# Tuning a nanobody against an AbrB/MazE/SpoVT family protein

The target is an AbrB/MazE/SpoVT family DNA-binding domain-containing protein from Acetobacteraceae.

Target sequence: MAHNYAKPLTEQVRIERVLSRIPQDWGIRVERVPSQGWKAYLHPPEYDEQEGMFFETLAEALEDIWRKMRR

Starting nanobody, numbered sequentially along the chain: QVQLQESGGGLVQAGGSLRLSCAASGSKKSILEMGWYRQAPGKQRELVAVIIIENTDYADSVKGRFTISRDNAKNTVYLQMDSLRPEDTAVYYCNAKLKINSPEQYWGQGTQVTVSS

Here is the predicted structure of the unmutated complex.
Amino acid sequence: MAHNYAKPLTEQVRIERVLSRIPQDWGIRVERVPSQGWKAYLHPPEYDEQEGMFFETLAEALEDIWRKMRR
Amino acid sequence: QVQLQESGGGLVQAGGSLRLSCAASGSKKSILEMGWYRQAPGKQRELVAVIIIENTDYADSVKGRFTISRDNAKNTVYLQMDSLRPEDTAVYYCNAKLKINSPEQYWGQGTQVTVSS
């Protein structure tokens, strides 16, 4: 009997979700460094720009910094 | 460079209320994360409440009784403490972190809160 598993979110869907959650008046920068991966920066108005950590994918980099700043 | 000045501690009866304040100086920008920690005699310092931008979180033991808030124009964080219990007796410390992924943080001197039964 086949199981009906939910499919994992694709990289594209994950990026779209996190970008839609970040407020429109925040700055967003991304950086790709060969051999290190992706790093995202978020810049809320009135605060200093915040630097994320390196991740293998852009989705991970955006999700990590957003989760830390949201919570 | 960032200096934190706590105020509002004192002696209060159980069931009473106190409001702690912590003013930050030395930064022109709003501080990313501010919070309150406490340390009772013989115990480790523990998180009480934290605010990151507009998002708040609380230790389970204070949920529903304590409220953290901030005034970014004054770079000041507050802790409204209601329904105080003797178990809330501790030195309360203000904490500030400017960068999300840095170990750098700043502490105030602490303010004593004593709740009598």
């Amino acid at each position: 009997m086949a199981h009906n598993y939910a499919k994992p979110l694709t990289e594209q869907v994950r990026i779209e979700r996190v970008l839609s959650r970040i407020p429109q008046d925040w700055g967003i920068r991304v950086e790709r460094v060969p051999s290190q991966g992706w790093k995202a920066y978020l810049h809320p108005p009135e605060y200093d720009e915040q630097e994320g950590m390196f991740f293998e994918t852009l989705a991970e980099a955006l999700e990590d910094i957003w989760r830390k700043m949201r919570r | 460079q960032v200096q934190l000045q706590e105020s509002g501690g004192g002696l209060v009866q159980a069931g009473g209320s106190l409001r702690l304040s912590c003013a930050a100086s030395g930064s022109k920008k709003s501080i990313l994360e501010m919070g309150w920690y406490r340390q009772a005699p013989g115990k480790q310092r523990e998180l009480v409440a934290v605010i990151i931008i507009e998002n708040t979180d609380y230790a389970d033991s204070v949920k529903g009784r304590f409220t953290i808030s901030r005034d970014n124009a004054k770079n000041t964080v507050y802790l409204q403490m209601d329904s105080l219990r003797p178990e809330d007796t501790a030195v309360y410390y203000c904490n500030a972190k400017l960068k999300i992924n840095s170990p750098e943080q700043y502490w105030g001197q602490g303010t004593q809160v004593t709740v009598s039964s």

All structures and binding outcomes here are computed predictions, and none has been measured.

1. Do Ile31Asn and Ile52Ala leave the nanobody binding better or worse than the template, the best design so far? Much worse, by prediction. In CDR2, Ile52 rests against the target's Met69 and Arg71, whereas alanine only grazes Arg71. Position 31 in CDR1 just brushes the target's Tyr47 with either side chain. Lost hydrophobic contact at 52 is a plausible cause, though both substitutions may contribute. The starting design remains the template.

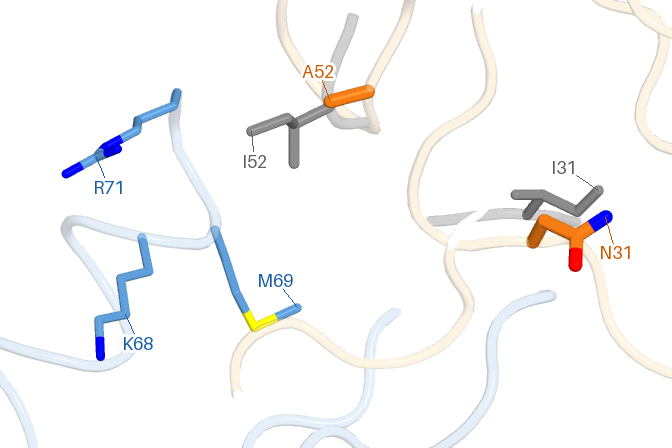
Ile52Ala and Ile31Asn with the target's Lys68, Met69 and Arg71; in close-ups, old side chains are gray, new ones orange and target residues blue. Each close-up shows one of several predicted models, with close polar atoms joined by dashes; the text follows the consensus of the predictions, so the two can differ.

2. Would Ser30Asp and Leu32Tyr make the binder better? Probably not; it looks far worse. Both sit in CDR1. Asp30 keeps serine's backbone hydrogen bond to the target's Glu46, but brings a negative charge up against that acidic residue. Tyr32 retains leucine's contact with the target's Gln50, reaches Met69 and hydrogen-bonds to the Lys68 backbone, while the binder's Ile52 loses Met69. Charge repulsion or crowding could outweigh the new contacts.

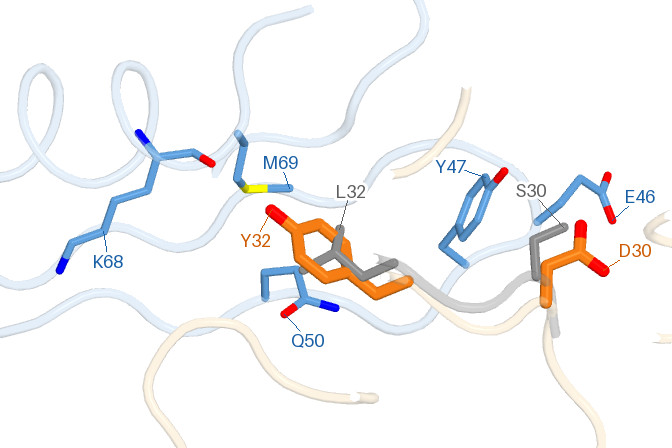
Leu32Tyr and Ser30Asp with the target's Glu46, Tyr47, Gln50, Lys68 and Met69.

3. Is predicted binding lower or higher after Leu32Ile and Asn55Tyr? Lower. Ile32 still meets the target's Gln50 and adds Tyr47. In CDR2, Tyr55 lies against the target's Arg70 and Arg71, where asparagine met only Arg70. Both positions gain a neighbor, so the contacts do not explain the decline.

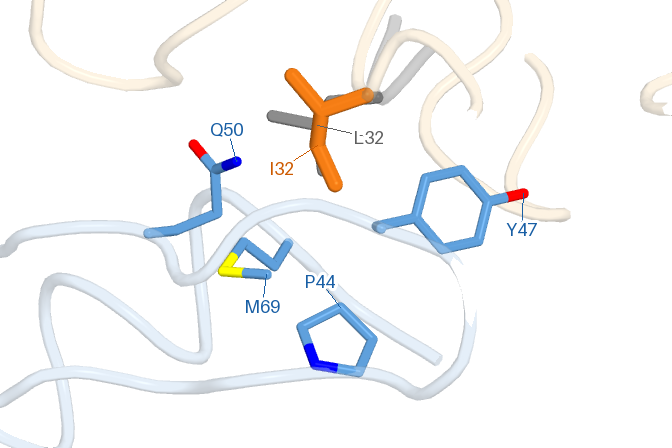
Leu32Ile with the target's Pro44, Tyr47, Gln50 and Met69.

4. Would Lys29Arg and Leu32Ser hurt how this binder sticks to the target? Yes, they are predicted to hurt. In CDR1, Lys29 lies along the target's Tyr47 and Asp48, and arginine gains a salt bridge to Asp48 and a hydrogen bond to the Tyr47 backbone. Little Ser32, however, hardly reaches the target's Gln50. The binder's Leu98 also loses its hydrogen bond to Gln50, and CDR2 rearranges its contacts, which together may cancel any gain.

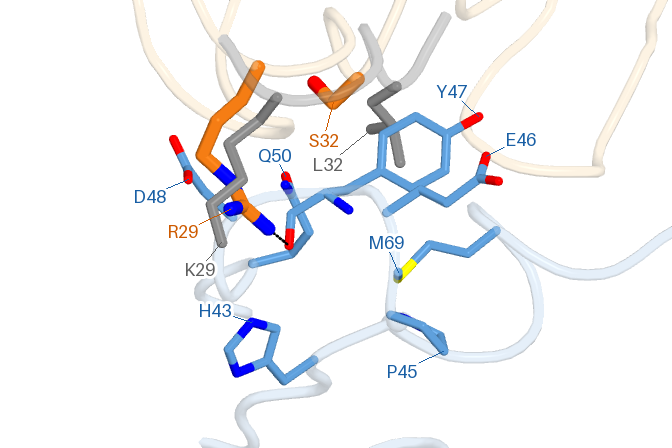
Lys29Arg and Leu32Ser with the target's Glu46, Tyr47, Asp48, Gln50 and Met69.

5. Should the mutant with Leu32Asn and Asn101Ile be considered a gain-of-binding variant? No, it is predicted to lose a great deal. In the template, Asn101 in CDR3 touches the target's Met53 and hydrogen-bonds to Lys68 and the Glu51 backbone. An isoleucine side chain cannot make such bonds, and Asn32 gives up leucine's hydrophobic surface beside the target's Gln50. The mutant has no reliable modelled pose, so these remain chemical guesses.

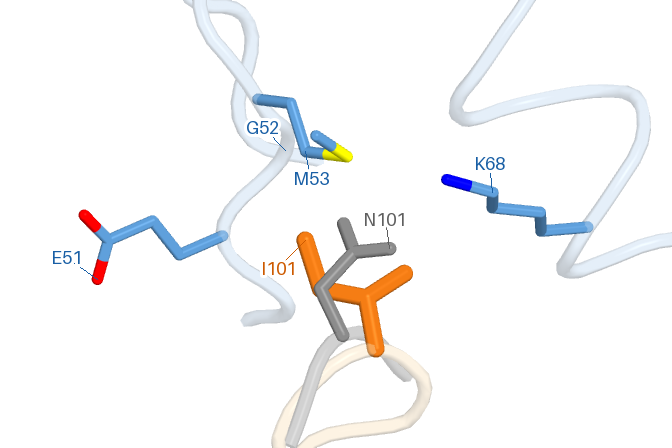
Asn101Ile with the target's Glu51, Gly52, Met53 and Lys68.

6. After Ile31Leu, how well does this binder bind? Probably less well than before. Both residues only skim the target's Tyr47, so direct contacts offer no explanation. Isoleucine branches closer to the backbone than leucine does, and that shape may help support CDR1.

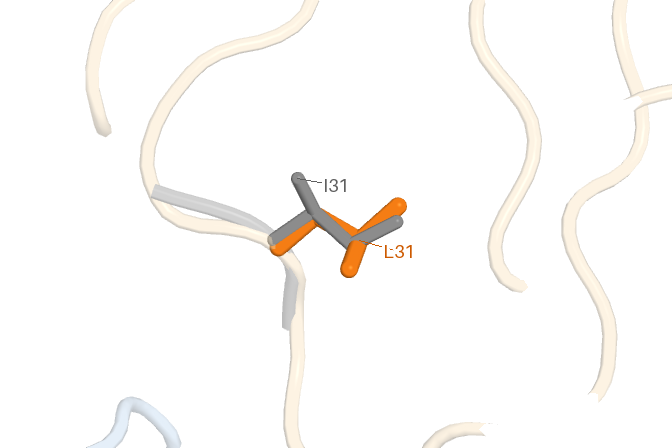
Ile31Leu, with no target residue close enough to be drawn.

7. Does Leu98Tyr leave the nanobody binding better or worse than the template? Neither; predicted binding is about equal. This CDR3 position hydrogen-bonds to the target's Gln50 through its backbone, which tyrosine does just as leucine did. Elsewhere, the binder's Lys29 gains a salt bridge to the target's Asp48, while framework Asn72 loses a hydrogen bond to Tyr47. With no net benefit, the template keeps Leu98.

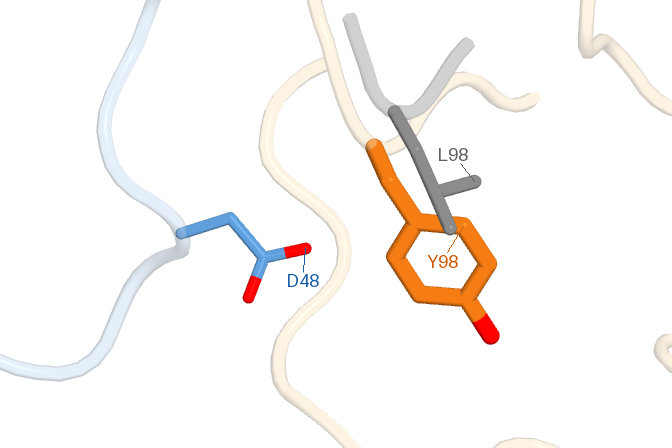
Leu98Tyr with the target's Asp48.

8. Would Ile52Leu and Leu98Lys make the binder better? Probably, yes. Lys98 preserves the backbone bond to the target's Gln50 and adds a salt bridge to Asp48, part of an acidic loop that should welcome a positive charge. Leu52 stays against the target's Met69 but lets go of Arg71. The salt bridge is an appealing explanation, although the two effects cannot be separated. This mutant becomes the template.

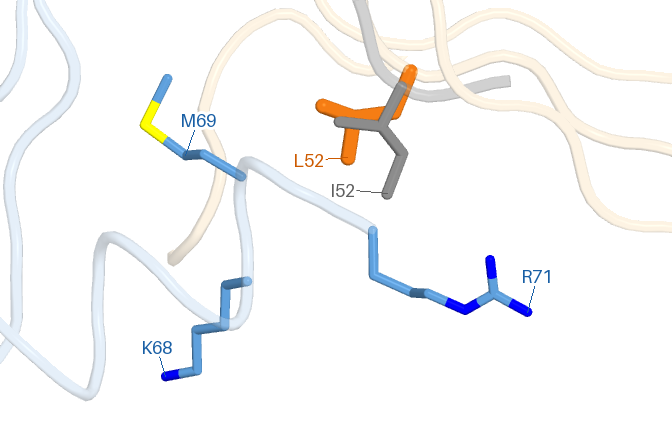
Ile52Leu with the target's Lys68, Met69 and Arg71.

9. Is predicted binding lower or higher after Leu52Gly and Asn55Asp? Lower. Glycine has no side chain to cover the target's Met69 and makes only faint contact with Arg71. Asp55 trades asparagine's hydrogen bond to the target's Arg70 backbone for contact with Arg70 and Arg71. An acid ought to suit those arginines, so suspicion falls on the missing bulk at 52.

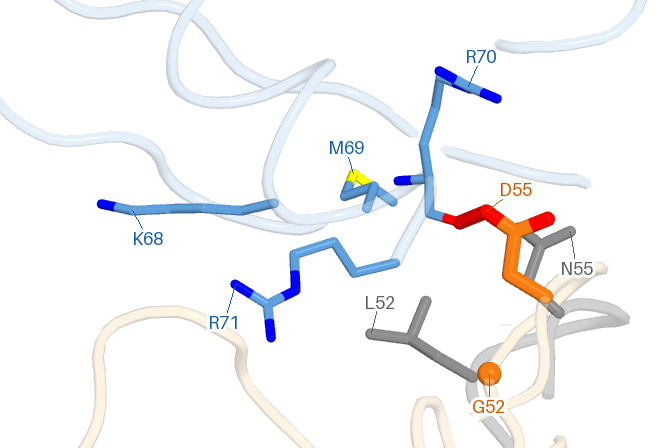
Asn55Asp and Leu52Gly with the target's Lys68, Met69, Arg70 and Arg71.

10. Would Ile53Val and Lys98Ile hurt how this binder sticks? Yes, the prediction is weaker binding. Ile53 in CDR2 nestles against the target's Trp26, Pro44 and Tyr47, and valine reaches the same three rings with one carbon fewer. Ile98 keeps the backbone bond to the target's Gln50 but forfeits the Asp48 salt bridge. A looser fit, the missing charge or both could be responsible.

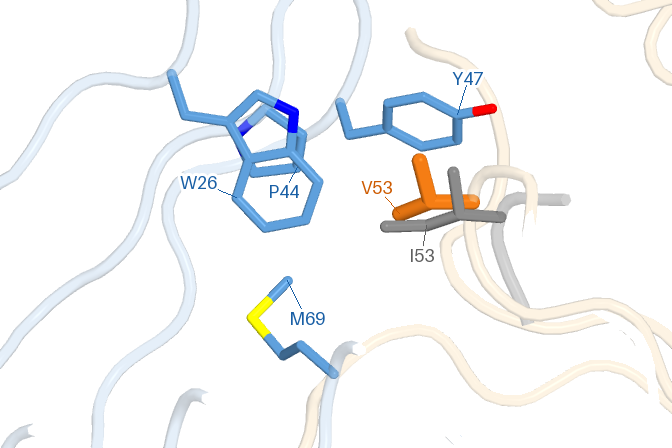
Ile53Val with the target's Trp26, Pro44, Tyr47 and Met69.

11. Should the mutant with Leu32Trp and Leu52Ile count as a gain-of-binding variant? No, its predicted binding falls sharply. Trp32 keeps the contact with the target's Gln50 and extends to Met69, while Ile52 retains only a trace of leucine's contact with that methionine. The pattern echoes Tyr32, suggesting that a large ring here competes with the binder's residue 52 for space.

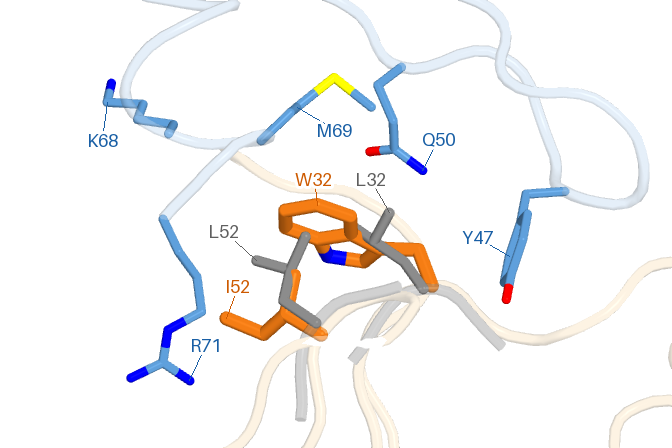
Leu32Trp and Leu52Ile with the target's Tyr47, Gln50, Lys68, Met69 and Arg71.

12. After Lys29Arg and Asn55Pro, how well does this binder bind? Probably far less well than before. Arg29 keeps lysine's neighbors on the target, Tyr47 and Asp48, adds Glu46 and again forms a salt bridge to Asp48. Pro55 loses the hydrogen bond to the target's Arg70 backbone and finds no lasting contact. Proline may also distort CDR2, though both mutants carrying Arg29 fare badly, so it cannot be cleared.

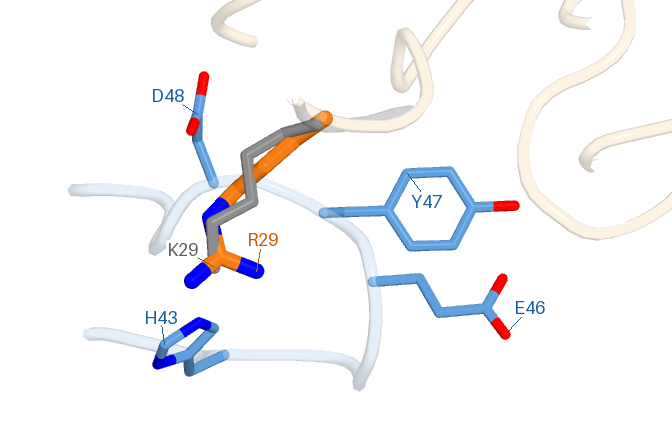
Lys29Arg with the target's His43, Glu46, Tyr47 and Asp48.

13. Do Lys29Leu and Leu32Arg leave the nanobody binding better or worse? Far worse, in the model. Leu29 lies along the target's Glu46, Tyr47 and Asp48, but offers that acidic stretch no positive charge. Arg32 meets the target's Gln50 as leucine did, without gaining a salt bridge, and the binder's Leu52 slips off Met69. Charge and hydrophobic surface each seem to have moved to a less suitable place.

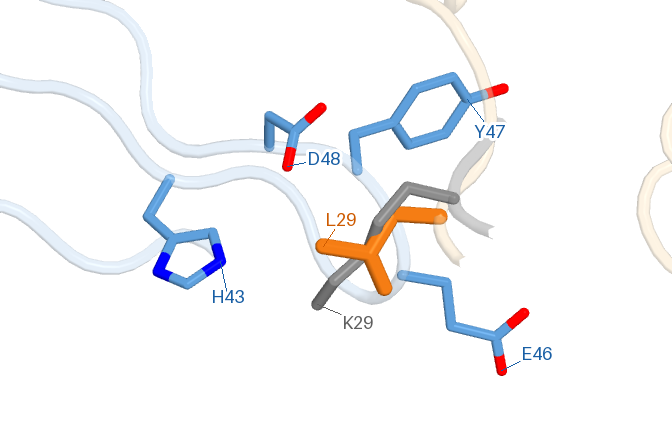
Lys29Leu with the target's His43, Glu46, Tyr47 and Asp48.

14. Would Leu52Tyr make the binder better? Probably not; it looks unchanged. Tyrosine leaves the target's Met69 and leans on Arg71 instead, while the binder's Leu32 takes up contact with Met69. Position 52 appears to accept more than one sizeable side chain, perhaps because a neighbor can cover the methionine. The template keeps Leu52.

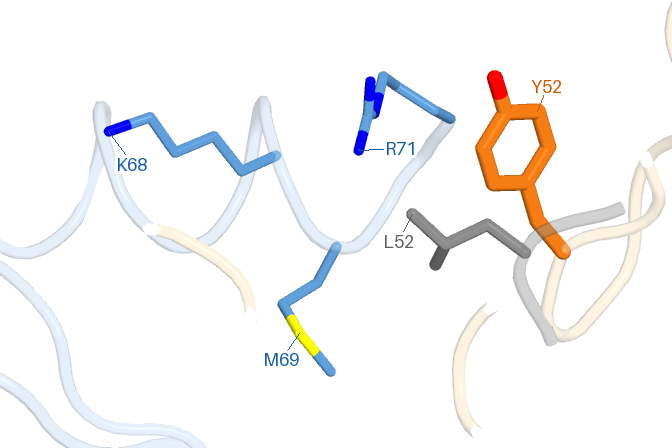
Leu52Tyr with the target's Lys68, Met69 and Arg71.

15. Is predicted binding lower or higher after Asn55Asp alone? Higher. Aspartate gives up the hydrogen bond to the target's Arg70 backbone and only brushes Met69, Arg70 and Arg71, so attraction to the two arginines is a likelier reason than a snug fit. The binder's Leu32, Val50 and Ile100 also gain contacts. This result points to Leu52Gly as the liability in mutant 9, and Asp55 joins the template.

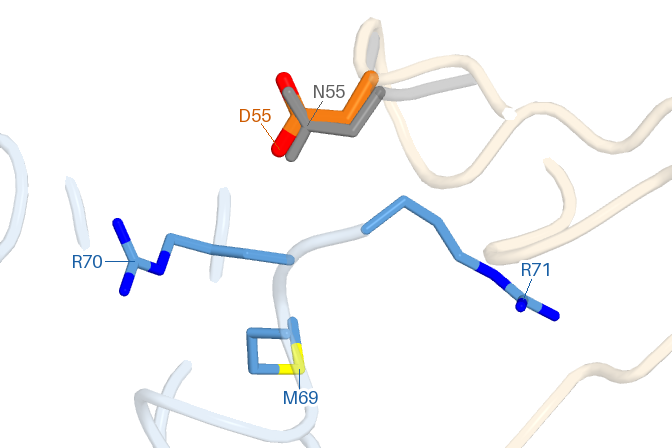
Asn55Asp with the target's Met69, Arg70 and Arg71.

16. Would Ser30Gly and Lys99Leu hurt how this binder sticks? No, they likely have no real effect. Gly30 loses contact with the target's Tyr47 but keeps the backbone bond to Glu46, which needs no side chain. In CDR3, Lys99 only skims the target's Gln50, and leucine is similarly remote from Asp48, Glu49 and Gln50. Some contacts of the binder's Ile100 and Asn101 lapse at no apparent cost. The template stays as it is.

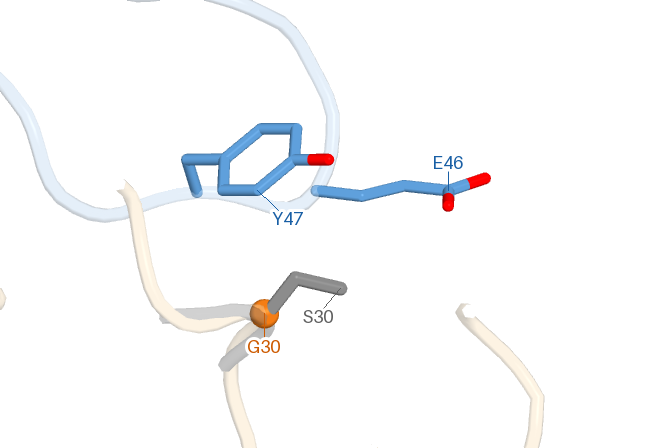
Ser30Gly with the target's Glu46 and Tyr47.

17. Should the mutant with Ser30Arg and Ser102Thr count as a gain-of-binding variant? Yes, it is predicted to gain. Arg30 keeps the backbone bond to the target's Glu46 and the contact with Tyr47, and now rests its positive side chain against Glu46 too. Position 102 in CDR3 has no persistent target contact as either residue. The binder's Asp55 also gains a salt bridge to the target's Arg70, while Asn72 loses its bond to Tyr47. Arg30 offers the more direct explanation, but an indirect effect of Thr102 is possible. Both enter the template.

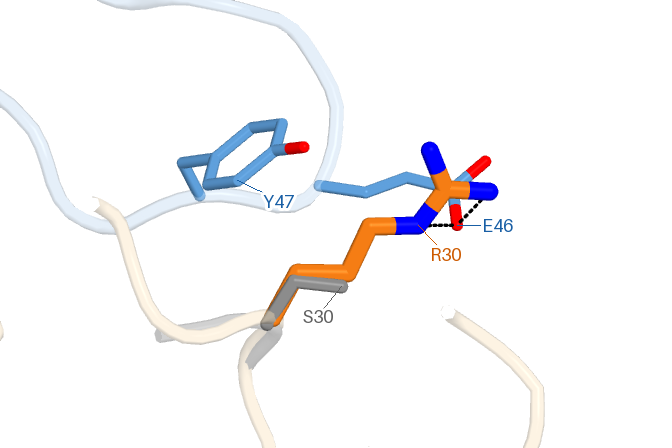
Ser30Arg with the target's Glu46 and Tyr47.

18. After Arg30His and Ile100Arg, how well does this binder bind? Probably less well than before. His30 has the same contacts as arginine but is mostly uncharged. In CDR3, Ile100 fits against the target's Gln50 and the helix residues Ile65, Lys68 and Met69. Arg100 keeps only Lys68 and the backbone bond to Gln50, and brings its positive charge near the target's Arg71. Lost hydrophobic contact and repulsion plausibly add to any cost at 30.

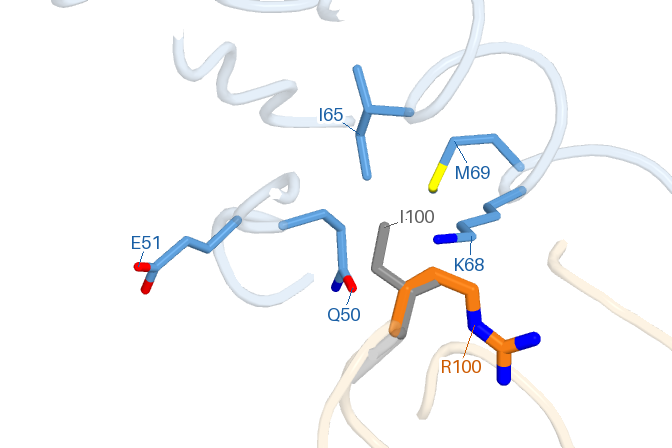
Ile100Arg with the target's Gln50, Glu51, Ile65, Lys68 and Met69.

19. Do Val50Gln and Ile53Ser leave the nanobody binding better or worse? Much worse, by prediction. In CDR2, the new glutamine touches the target's Arg71 as valine did. Ser53 loses the target's Pro44 and scarcely reaches Trp26 and Tyr47, and the binder's Asp55 loses its salt bridge to Arg70. A small polar residue is probably a poor match for those three rings, though the glutamine may share the blame.

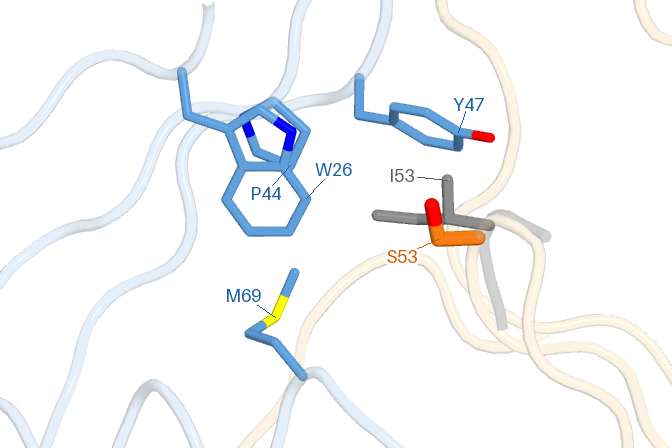
Ile53Ser with the target's Trp26, Pro44, Tyr47 and Met69.

The best design overall is mutant 17, which carries Ser30Arg, Ile52Leu, Asn55Asp, Leu98Lys and Ser102Thr. It is predicted to bind far better than the starting nanobody, with a confidently modelled interface.

Final sequence: QVQLQESGGGLVQAGGSLRLSCAASGSKKRILEMGWYRQAPGKQRELVAVILIEDTDYADSVKGRFTISRDNAKNTVYLQMDSLRPEDTAVYYCNAKKKINTPEQYWGQGTQVTVSS

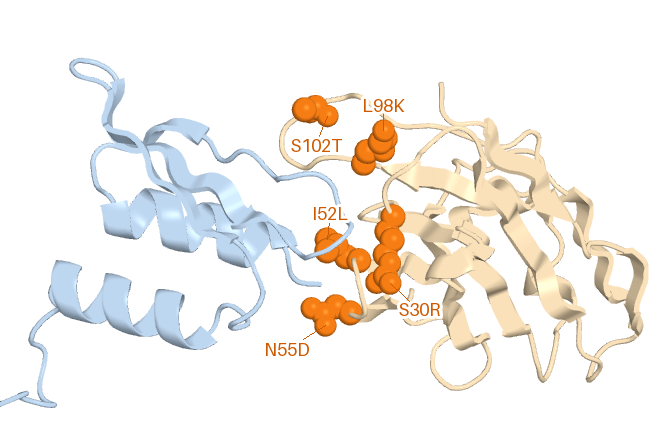
The whole final complex, with the target pale blue, the binder pale orange and side chains that differ from the start as orange spheres.

So what does this target want? The predictions favor a binder that matches two oppositely charged regions. The target's acidic loop around Glu46 and Asp48 suits the binder's Lys29, Arg30 and Lys98. The target's terminal Arg70 and Arg71 suit acids, forming salt bridges with the binder's Asp55 and Glu33, respectively. Among the changes kept, only Asn55Asp shows its benefit in isolation.

The predictions also favor well-fitted hydrophobic side chains: the binder's Ile53 against the target's Trp26, Pro44 and Tyr47, Ile100 against the helix, and Leu32 between Gln50 and Met69. Binder position 52 needs some bulk, with leucine and tyrosine about equal. Asn101 supplies hydrogen bonds to the target's Glu51 and Lys68, while backbone bonds from binder positions 30, 98 and 100 survive changes of side chain.

The modelled results argue against tiny residues at binder positions 52 and 53, an acid at 30, proline at 55, arginine at 100, and replacing Ile31. Every mutant that replaces Lys29 or Leu32 also fares worse. Most of these warnings come from paired substitutions, so they are leads to test one at a time.